# Designing a minibinder against CbiX

The target is the cobalamin biosynthesis protein CbiX from unclassified Betaproteobacteria.

Target sequence: MNDQAIILFAHGARDPDWAAPFGIIQQQLQAARPQVQVMLAFQDFMTPTLEAAVAQSAAQGAKRIVLVPLFMAQGGHLKQDLPLLVGKIRQQHPQLELQVMPAIGDAPEILRAITDWVLRGASYT

Starting binder sequence: PPLTPAQARRRDRRLYRAAYRGLRREARRAVRRGDPDDQAYVGLVFLDFMGIAFALAEAQDNPVARRFLRRFIRLYAAYLRAIS

Here is the predicted structure of the unmutated complex.
Amino acid sequence: MNDQAIILFAHGARDPDWAAPFGIIQQQLQAARPQVQVMLAFQDFMTPTLEAAVAQSAAQGAKRIVLVPLFMAQGGHLKQDLPLLVGKIRQQHPQLELQVMPAIGDAPEILRAITDWVLRGASYT
Amino acid sequence: PPLTPAQARRRDRRLYRAAYRGLRREARRAVRRGDPDDQAYVGLVFLDFMGIAFALAEAQDNPVARRFLRRFIRLYAAYLRAIS
């Protein structure tokens, strides 16, 4: 294992079966990067929390963590809470390099794919 | 050892079917409870799921994800009508 981890961060749901496609993404990333720790973490209802996942990754030797917010939309809590939570984590782990990627809902590649899909479908209605 | 394409499709069908049932349960519970904050959260859960399913369907040419995406969109539309 190298000293890098990727943490996929999702909202969570009371019924954990909701997370199945996030698990598919985690498994694909892990297979593509066998030397990197790839983990899921959740905001609510499911474990681990983001703080727990960071602590676990650091305890397993991670020095660089890439946080990937798998959010299509950001409610008011997420806009306010994520920067505070990231700041808290940086204070708790001052020797970690924590990179926060844009949420997938803000990724231009995802937005373009959605647009193209709509254009293909709209010609039928 | 890696799964064959047929084995991977069977696994994906099982996972997406379970996810669909879970989302349906979440939606029915949220409609019954009528709490606007809970209903808004469940909406975010739907959107996140559909974004990932879309990515798997299109970027990875995943026919199982593509089939289930249509079902999830219909479920979400029904949810939005029920809480309006």

All structures, and the effects of all edits, are computational predictions rather than measurements.

## 1. What does Phe54→Trp do to the starting binder?

In the starting binder, the first reference, Phe54 on helix 2 rests against target Ala113, Ile114 and Trp117. Predicted affinity falls sharply with tryptophan. No reliable bound structure emerges, perhaps because the double ring is too large for this patch.

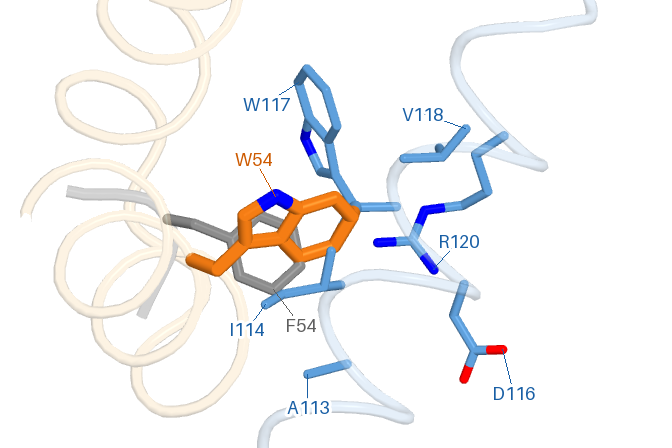
Phe54→Trp near target Ala113, Ile114 and Trp117, with the old side chain gray, the new one orange and target residues blue. The close-ups each come from a single predicted structure, whose polar contacts are dashed; the discussion ignores those that don't recur across predictions.

## 2. How does Phe49→Thr fare?

Binder Phe49, on helix 2, touches target Trp18 and Pro21. The edit is predicted to improve binding, and this design becomes the reference. Thr49 hydrogen-bonds to Trp18, and binder Ala19 and Glu26 gain contacts while Ile52 and Leu56 lose some. The smaller, polar side chain may let the helices settle differently.

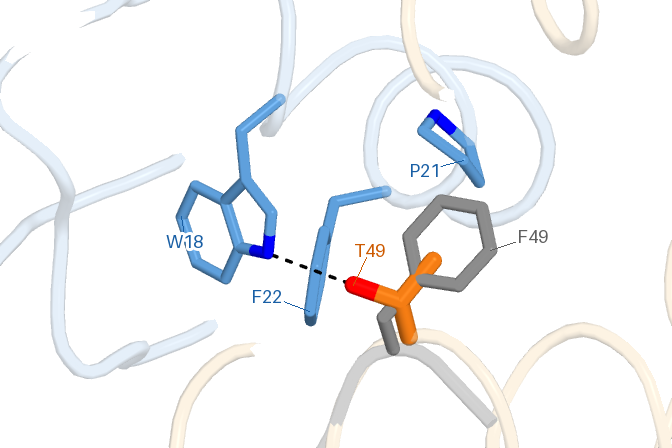
Phe49→Thr beside target Trp18, Pro21 and Phe22.

## 3. What follows from Tyr41→Ala?

Tyr41 on binder helix 2 hydrogen-bonds to the backbone of target His11 and Gly12 and lies against both, as well as Phe45. The result is a large predicted loss. The binder cannot be placed with confidence, probably because alanine offers these loops neither a ring nor a hydroxyl.

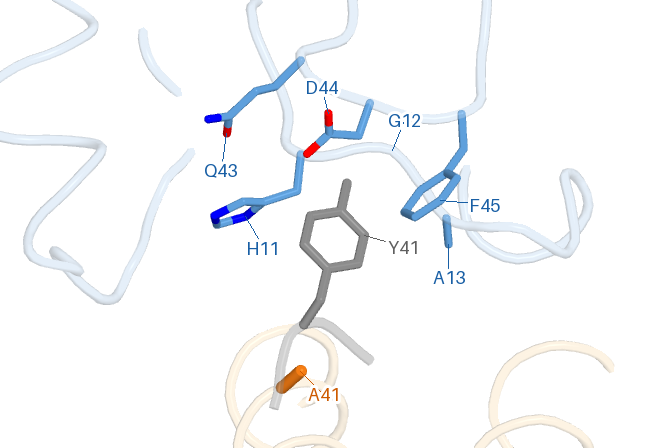
Tyr41→Ala with target His11, Gly12 and Phe45.

## 4. How does Ile52→Phe compare?

On helix 2, binder Ile52 nestles among target Pro21, Phe22, Ile25 and Leu70. Phenylalanine is predicted to impair binding severely. No dependable complex results, which suggests that this hydrophobic pocket cannot accommodate a larger, rigid ring.

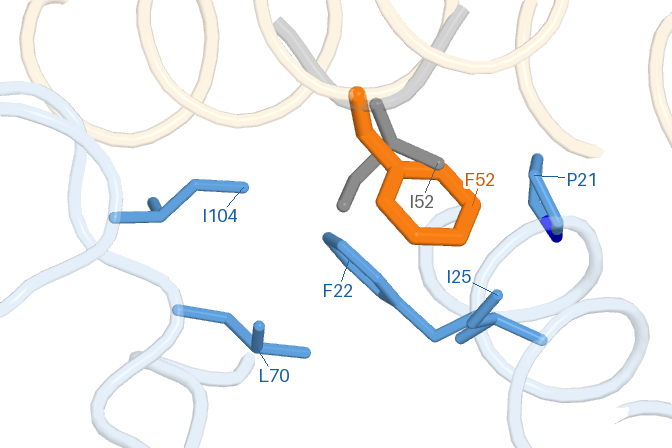
Ile52→Phe among target Pro21, Phe22, Ile25 and Leu70.

## 5. What happens with Tyr16→Phe?

Binder Tyr16, on helix 1, leans on target Pro21 and Ile24. Predicted affinity rises, and the edit joins the reference. Phe16 keeps both partners, and since both are nonpolar, they plausibly suit a ring without a hydroxyl.

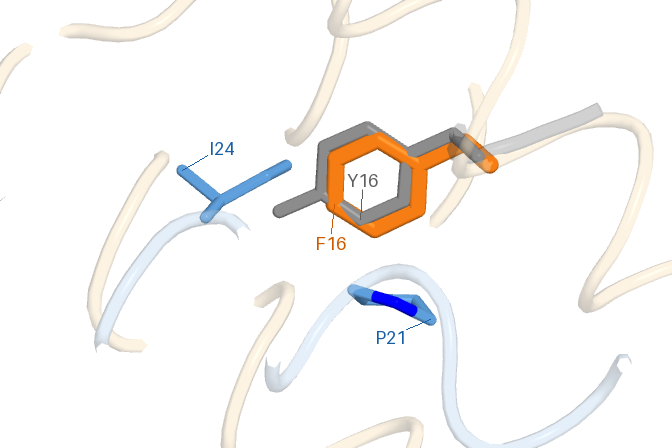
Tyr16→Phe beside target Pro21 and Ile24.

## 6. What is the effect of Leu47→Asn/Gly51→Ile?

Both positions lie on binder helix 2, where Leu47 grazes target Met72 and Ala73, and Gly51 just reaches Met72. Together the edits bring a large predicted loss. Asn47 brushes target Met72 and Gln74, while Ile51 presses against Met72 and Ile110. Crowding at 51 or polarity at 47 could be responsible, but this design cannot separate them.

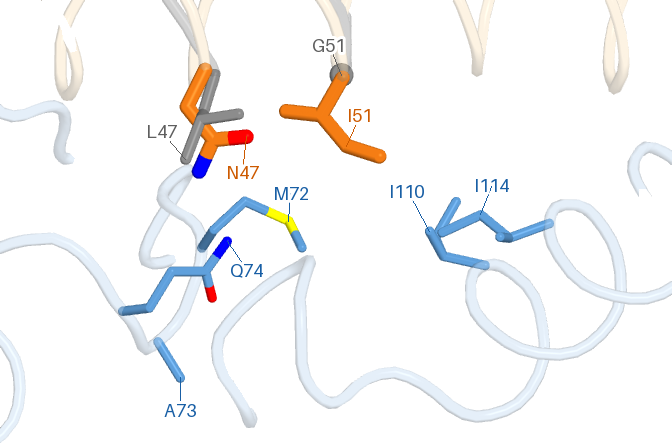
Leu47→Asn/Gly51→Ile near target Met72, Ala73, Gln74 and Ile110.

## 7. Where does Ala19→Gly lead?

Ala19 on binder helix 1 sits against target Trp18 and Pro21. Glycine is predicted to improve binding greatly, giving a new reference. Gly19 only skims target Asp17, Trp18, Ala20 and Pro21, and binder Tyr41 gains contact with target Gly12. Glycine usually destabilizes a helix, but here removing a methyl group may relieve a tight fit.

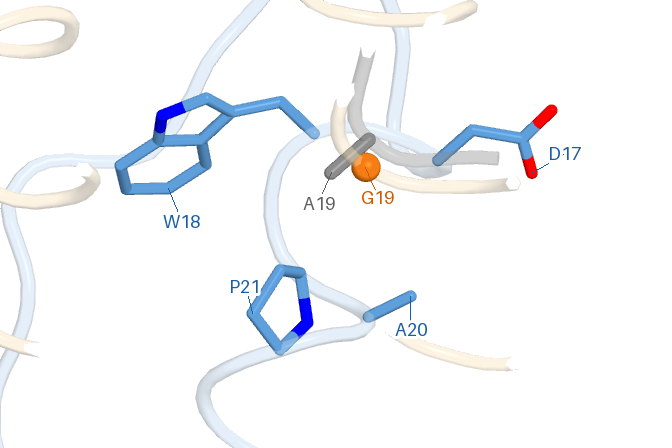
Ala19→Gly with target Asp17, Trp18, Ala20 and Pro21.

## 8. How does Leu23→Val/Phe54→Ile turn out?

Binder Leu23, on helix 1, touches target Trp18, while Phe54 meets target Ala113, Ile114 and Trp117. Predicted affinity is about unchanged, so the reference stays. Val23 and Ile54 keep the same partners. Smaller hydrophobic residues seem adequate, although opposing effects could be cancelling.

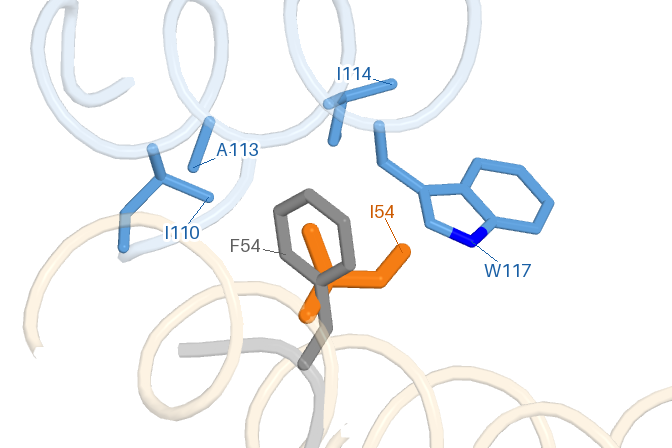
Phe54→Ile near target Ala113, Ile114 and Trp117.

## 9. What comes of Leu44→Gln?

Leu44 on binder helix 2 contacts target His11 and Ala73. There is no clear predicted gain or loss, and leucine stays. Gln44 hydrogen-bonds to His11, which may roughly repay the lost nonpolar contact.

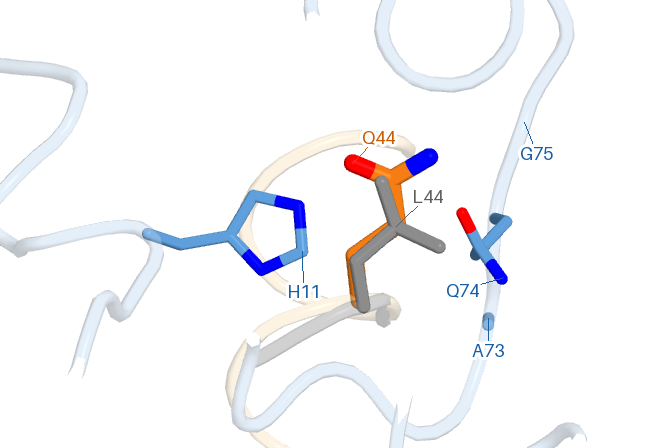
Leu44→Gln beside target His11 and Ala73.

## 10. What does Ala18→Arg do?

Binder Ala18, on helix 1, makes only glancing contact with target Asp17 and Ala20. Predicted binding holds about level, and the edit is not kept. Arg18 lies against both but forms no salt bridge with Asp17, possibly explaining why it adds so little.

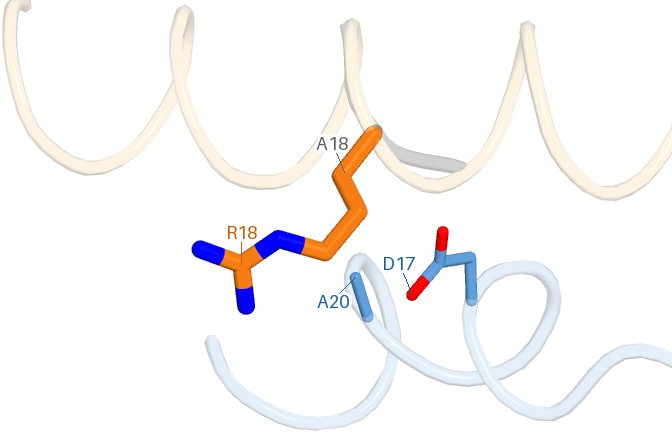
Ala18→Arg with target Asp17 and Ala20.

## 11. How does the interface respond to Asp48→Leu?

From helix 2, binder Asp48 hydrogen-bonds to target His11 and the backbone of Met72. Predicted affinity falls steeply. The binder's placement becomes uncertain, most likely because leucine's side chain can make neither bond.

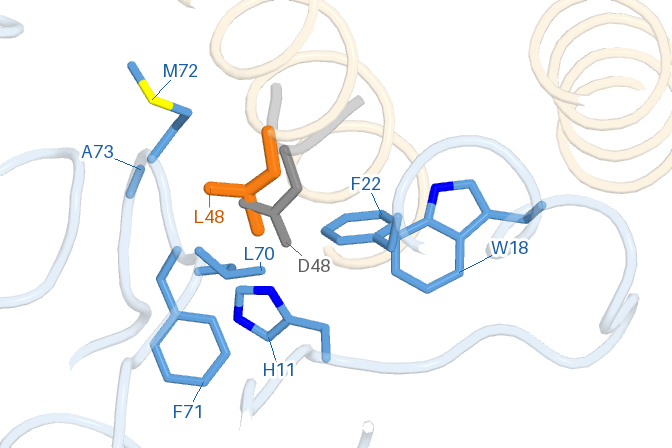
Asp48→Leu laid onto the reference's pose, near target His11, Phe71 and Met72.

## 12. What happens with Asp37→Glu?

Asp37 on binder helix 2 has no consistent contact with the target. The design is predicted to bind about as well as the reference, which stands. Glu37 finds no steady partner either, so extra length with the same charge seems to matter little.

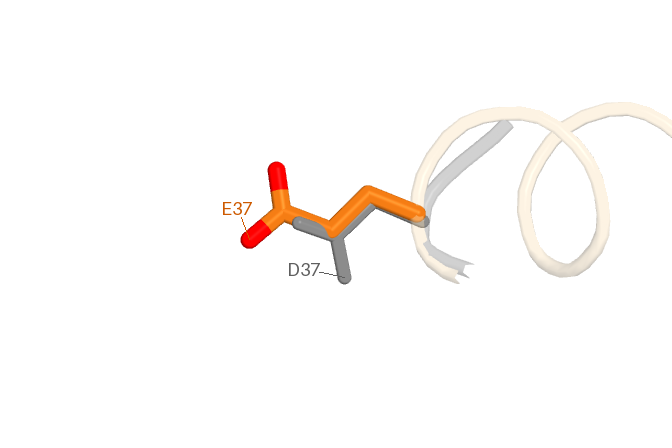
Asp37→Glu, with no target residue close enough to draw.

## 13. How does Gly19→Ser/Phe54→Tyr fare?

Binder Gly19 lightly brushes the target around Trp18 and Pro21, and Phe54 rests on target Ala113, Ile114 and Trp117. The pair is predicted to impair binding greatly. Ser19 touches Trp18 and Pro21 and hydrogen-bonds to the Trp18 backbone. Tyr54 bonds to the Ala113 backbone but loses Ile114, and binder Glu58 loses target Trp117. Added bulk or polarity may cost more than the new bonds return, though neither edit can be blamed alone.

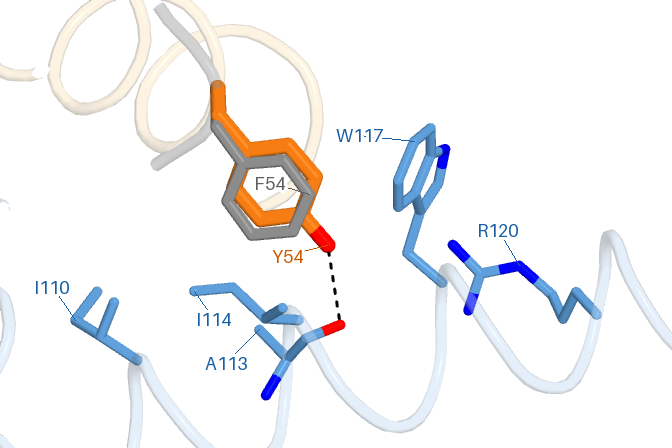
Phe54→Tyr near target Ala113, Ile114 and Trp117.

## 14. What follows from Glu26→Ile?

Glu26 on binder helix 1 lies along target Ala13, Arg14 and Asp15, hydrogen-bonding to the backbone of the latter two. A large predicted loss follows. No trustworthy bound arrangement is found, presumably because isoleucine cannot grip this loop's backbone as a carboxylate can.

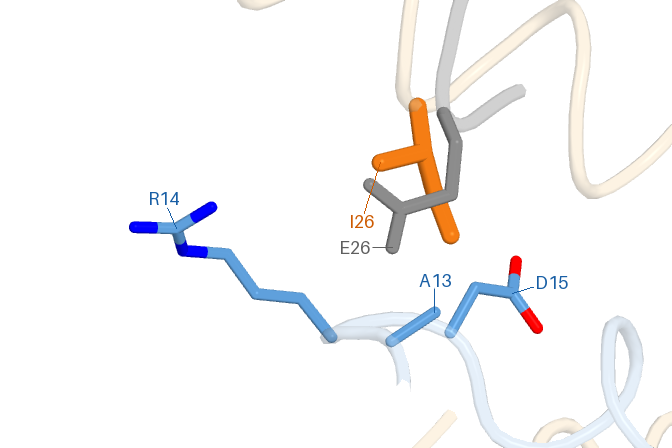
Glu26→Ile laid onto the reference's pose, beside target Ala13, Arg14 and Asp15.

## 15. What is the effect of Val45→Leu/Phe54→Ile?

Binder Val45, on helix 2, touches target Trp18 and hydrogen-bonds to it through its own backbone, while Phe54 contacts target Ala113, Ile114 and Trp117. The pair yields a predicted gain, and both edits enter the reference. Those contacts persist, and Leu45 also reaches target Ala13. Binder Arg11 picks up target Gln27, and binder Glu58 adds Ala113 and Asp116. Since Ile54 brought no gain alongside Val23, the longer Leu45 may be the difference, but it is never tested alone.

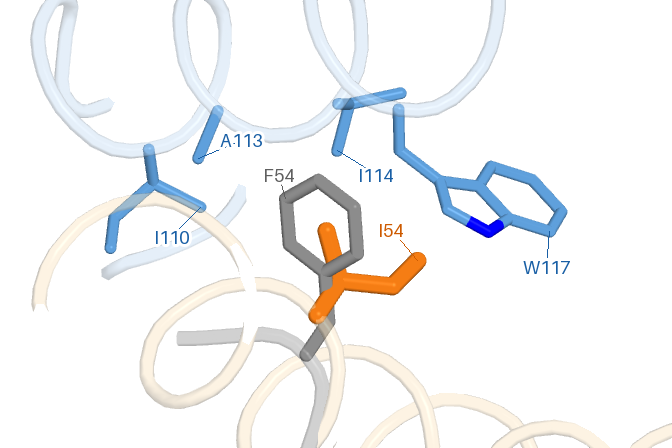
Phe54→Ile with target Ile110, Ala113, Ile114 and Trp117.

## 16. How does Leu47→Val compare?

Binder Leu47, on helix 2, only grazes target Met72 and Ala73. Predicted affinity hardly moves, and the reference is retained. Val47 sits more firmly against Met72, a contact that apparently contributes little.

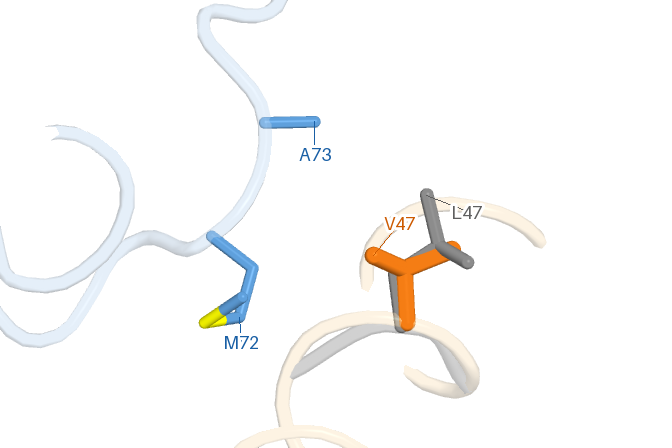
Leu47→Val beside target Met72 and Ala73.

## What does this target want from a binder?

The best overall is design 15, which carries Tyr16→Phe/Ala19→Gly/Val45→Leu/Phe49→Thr/Phe54→Ile and shows a large predicted gain over the start.

Final binder sequence: PPLTPAQARRRDRRLFRAGYRGLRREARRAVRRGDPDDQAYVGLLFLDTMGIAIALAEAQDNPVARRFLRRFIRLYAAYLRAIS

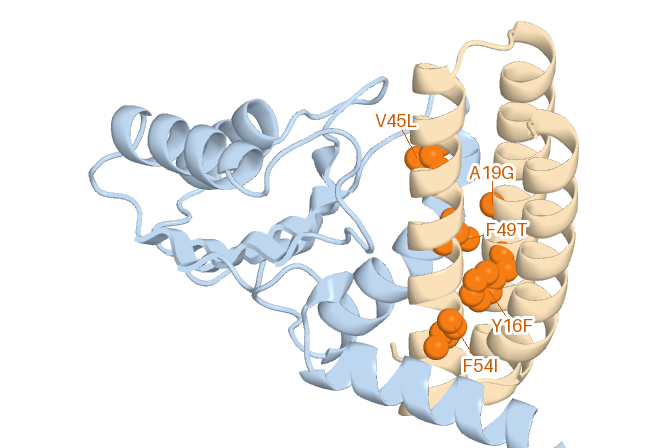
The whole final complex, with the target pale blue, the binder pale orange and side chains that differ from the start as orange spheres.

The predictions favor keeping binder Glu26, Tyr41 and Asp48, whose side chains hydrogen-bond to the backbone of the target's loops. Around target Trp18, Pro21 and Ile24, they favor a close fit from the binder: a nonpolar ring at 16, glycine at 19, a small hydrogen-bonding threonine at 49 and isoleucine at 52. Binder Leu45 and Ile54 are favored as a pair, the first against target Ala13 and Trp18, the second against Ala113, Ile114 and Trp117.

They argue against nonpolar replacements at binder positions 26, 41 and 48, and against bulkier rings such as Phe52 or Trp54. The combinations Asn47 with Ile51 and Ser19 with Tyr54 are also disfavored, even though both create new contacts.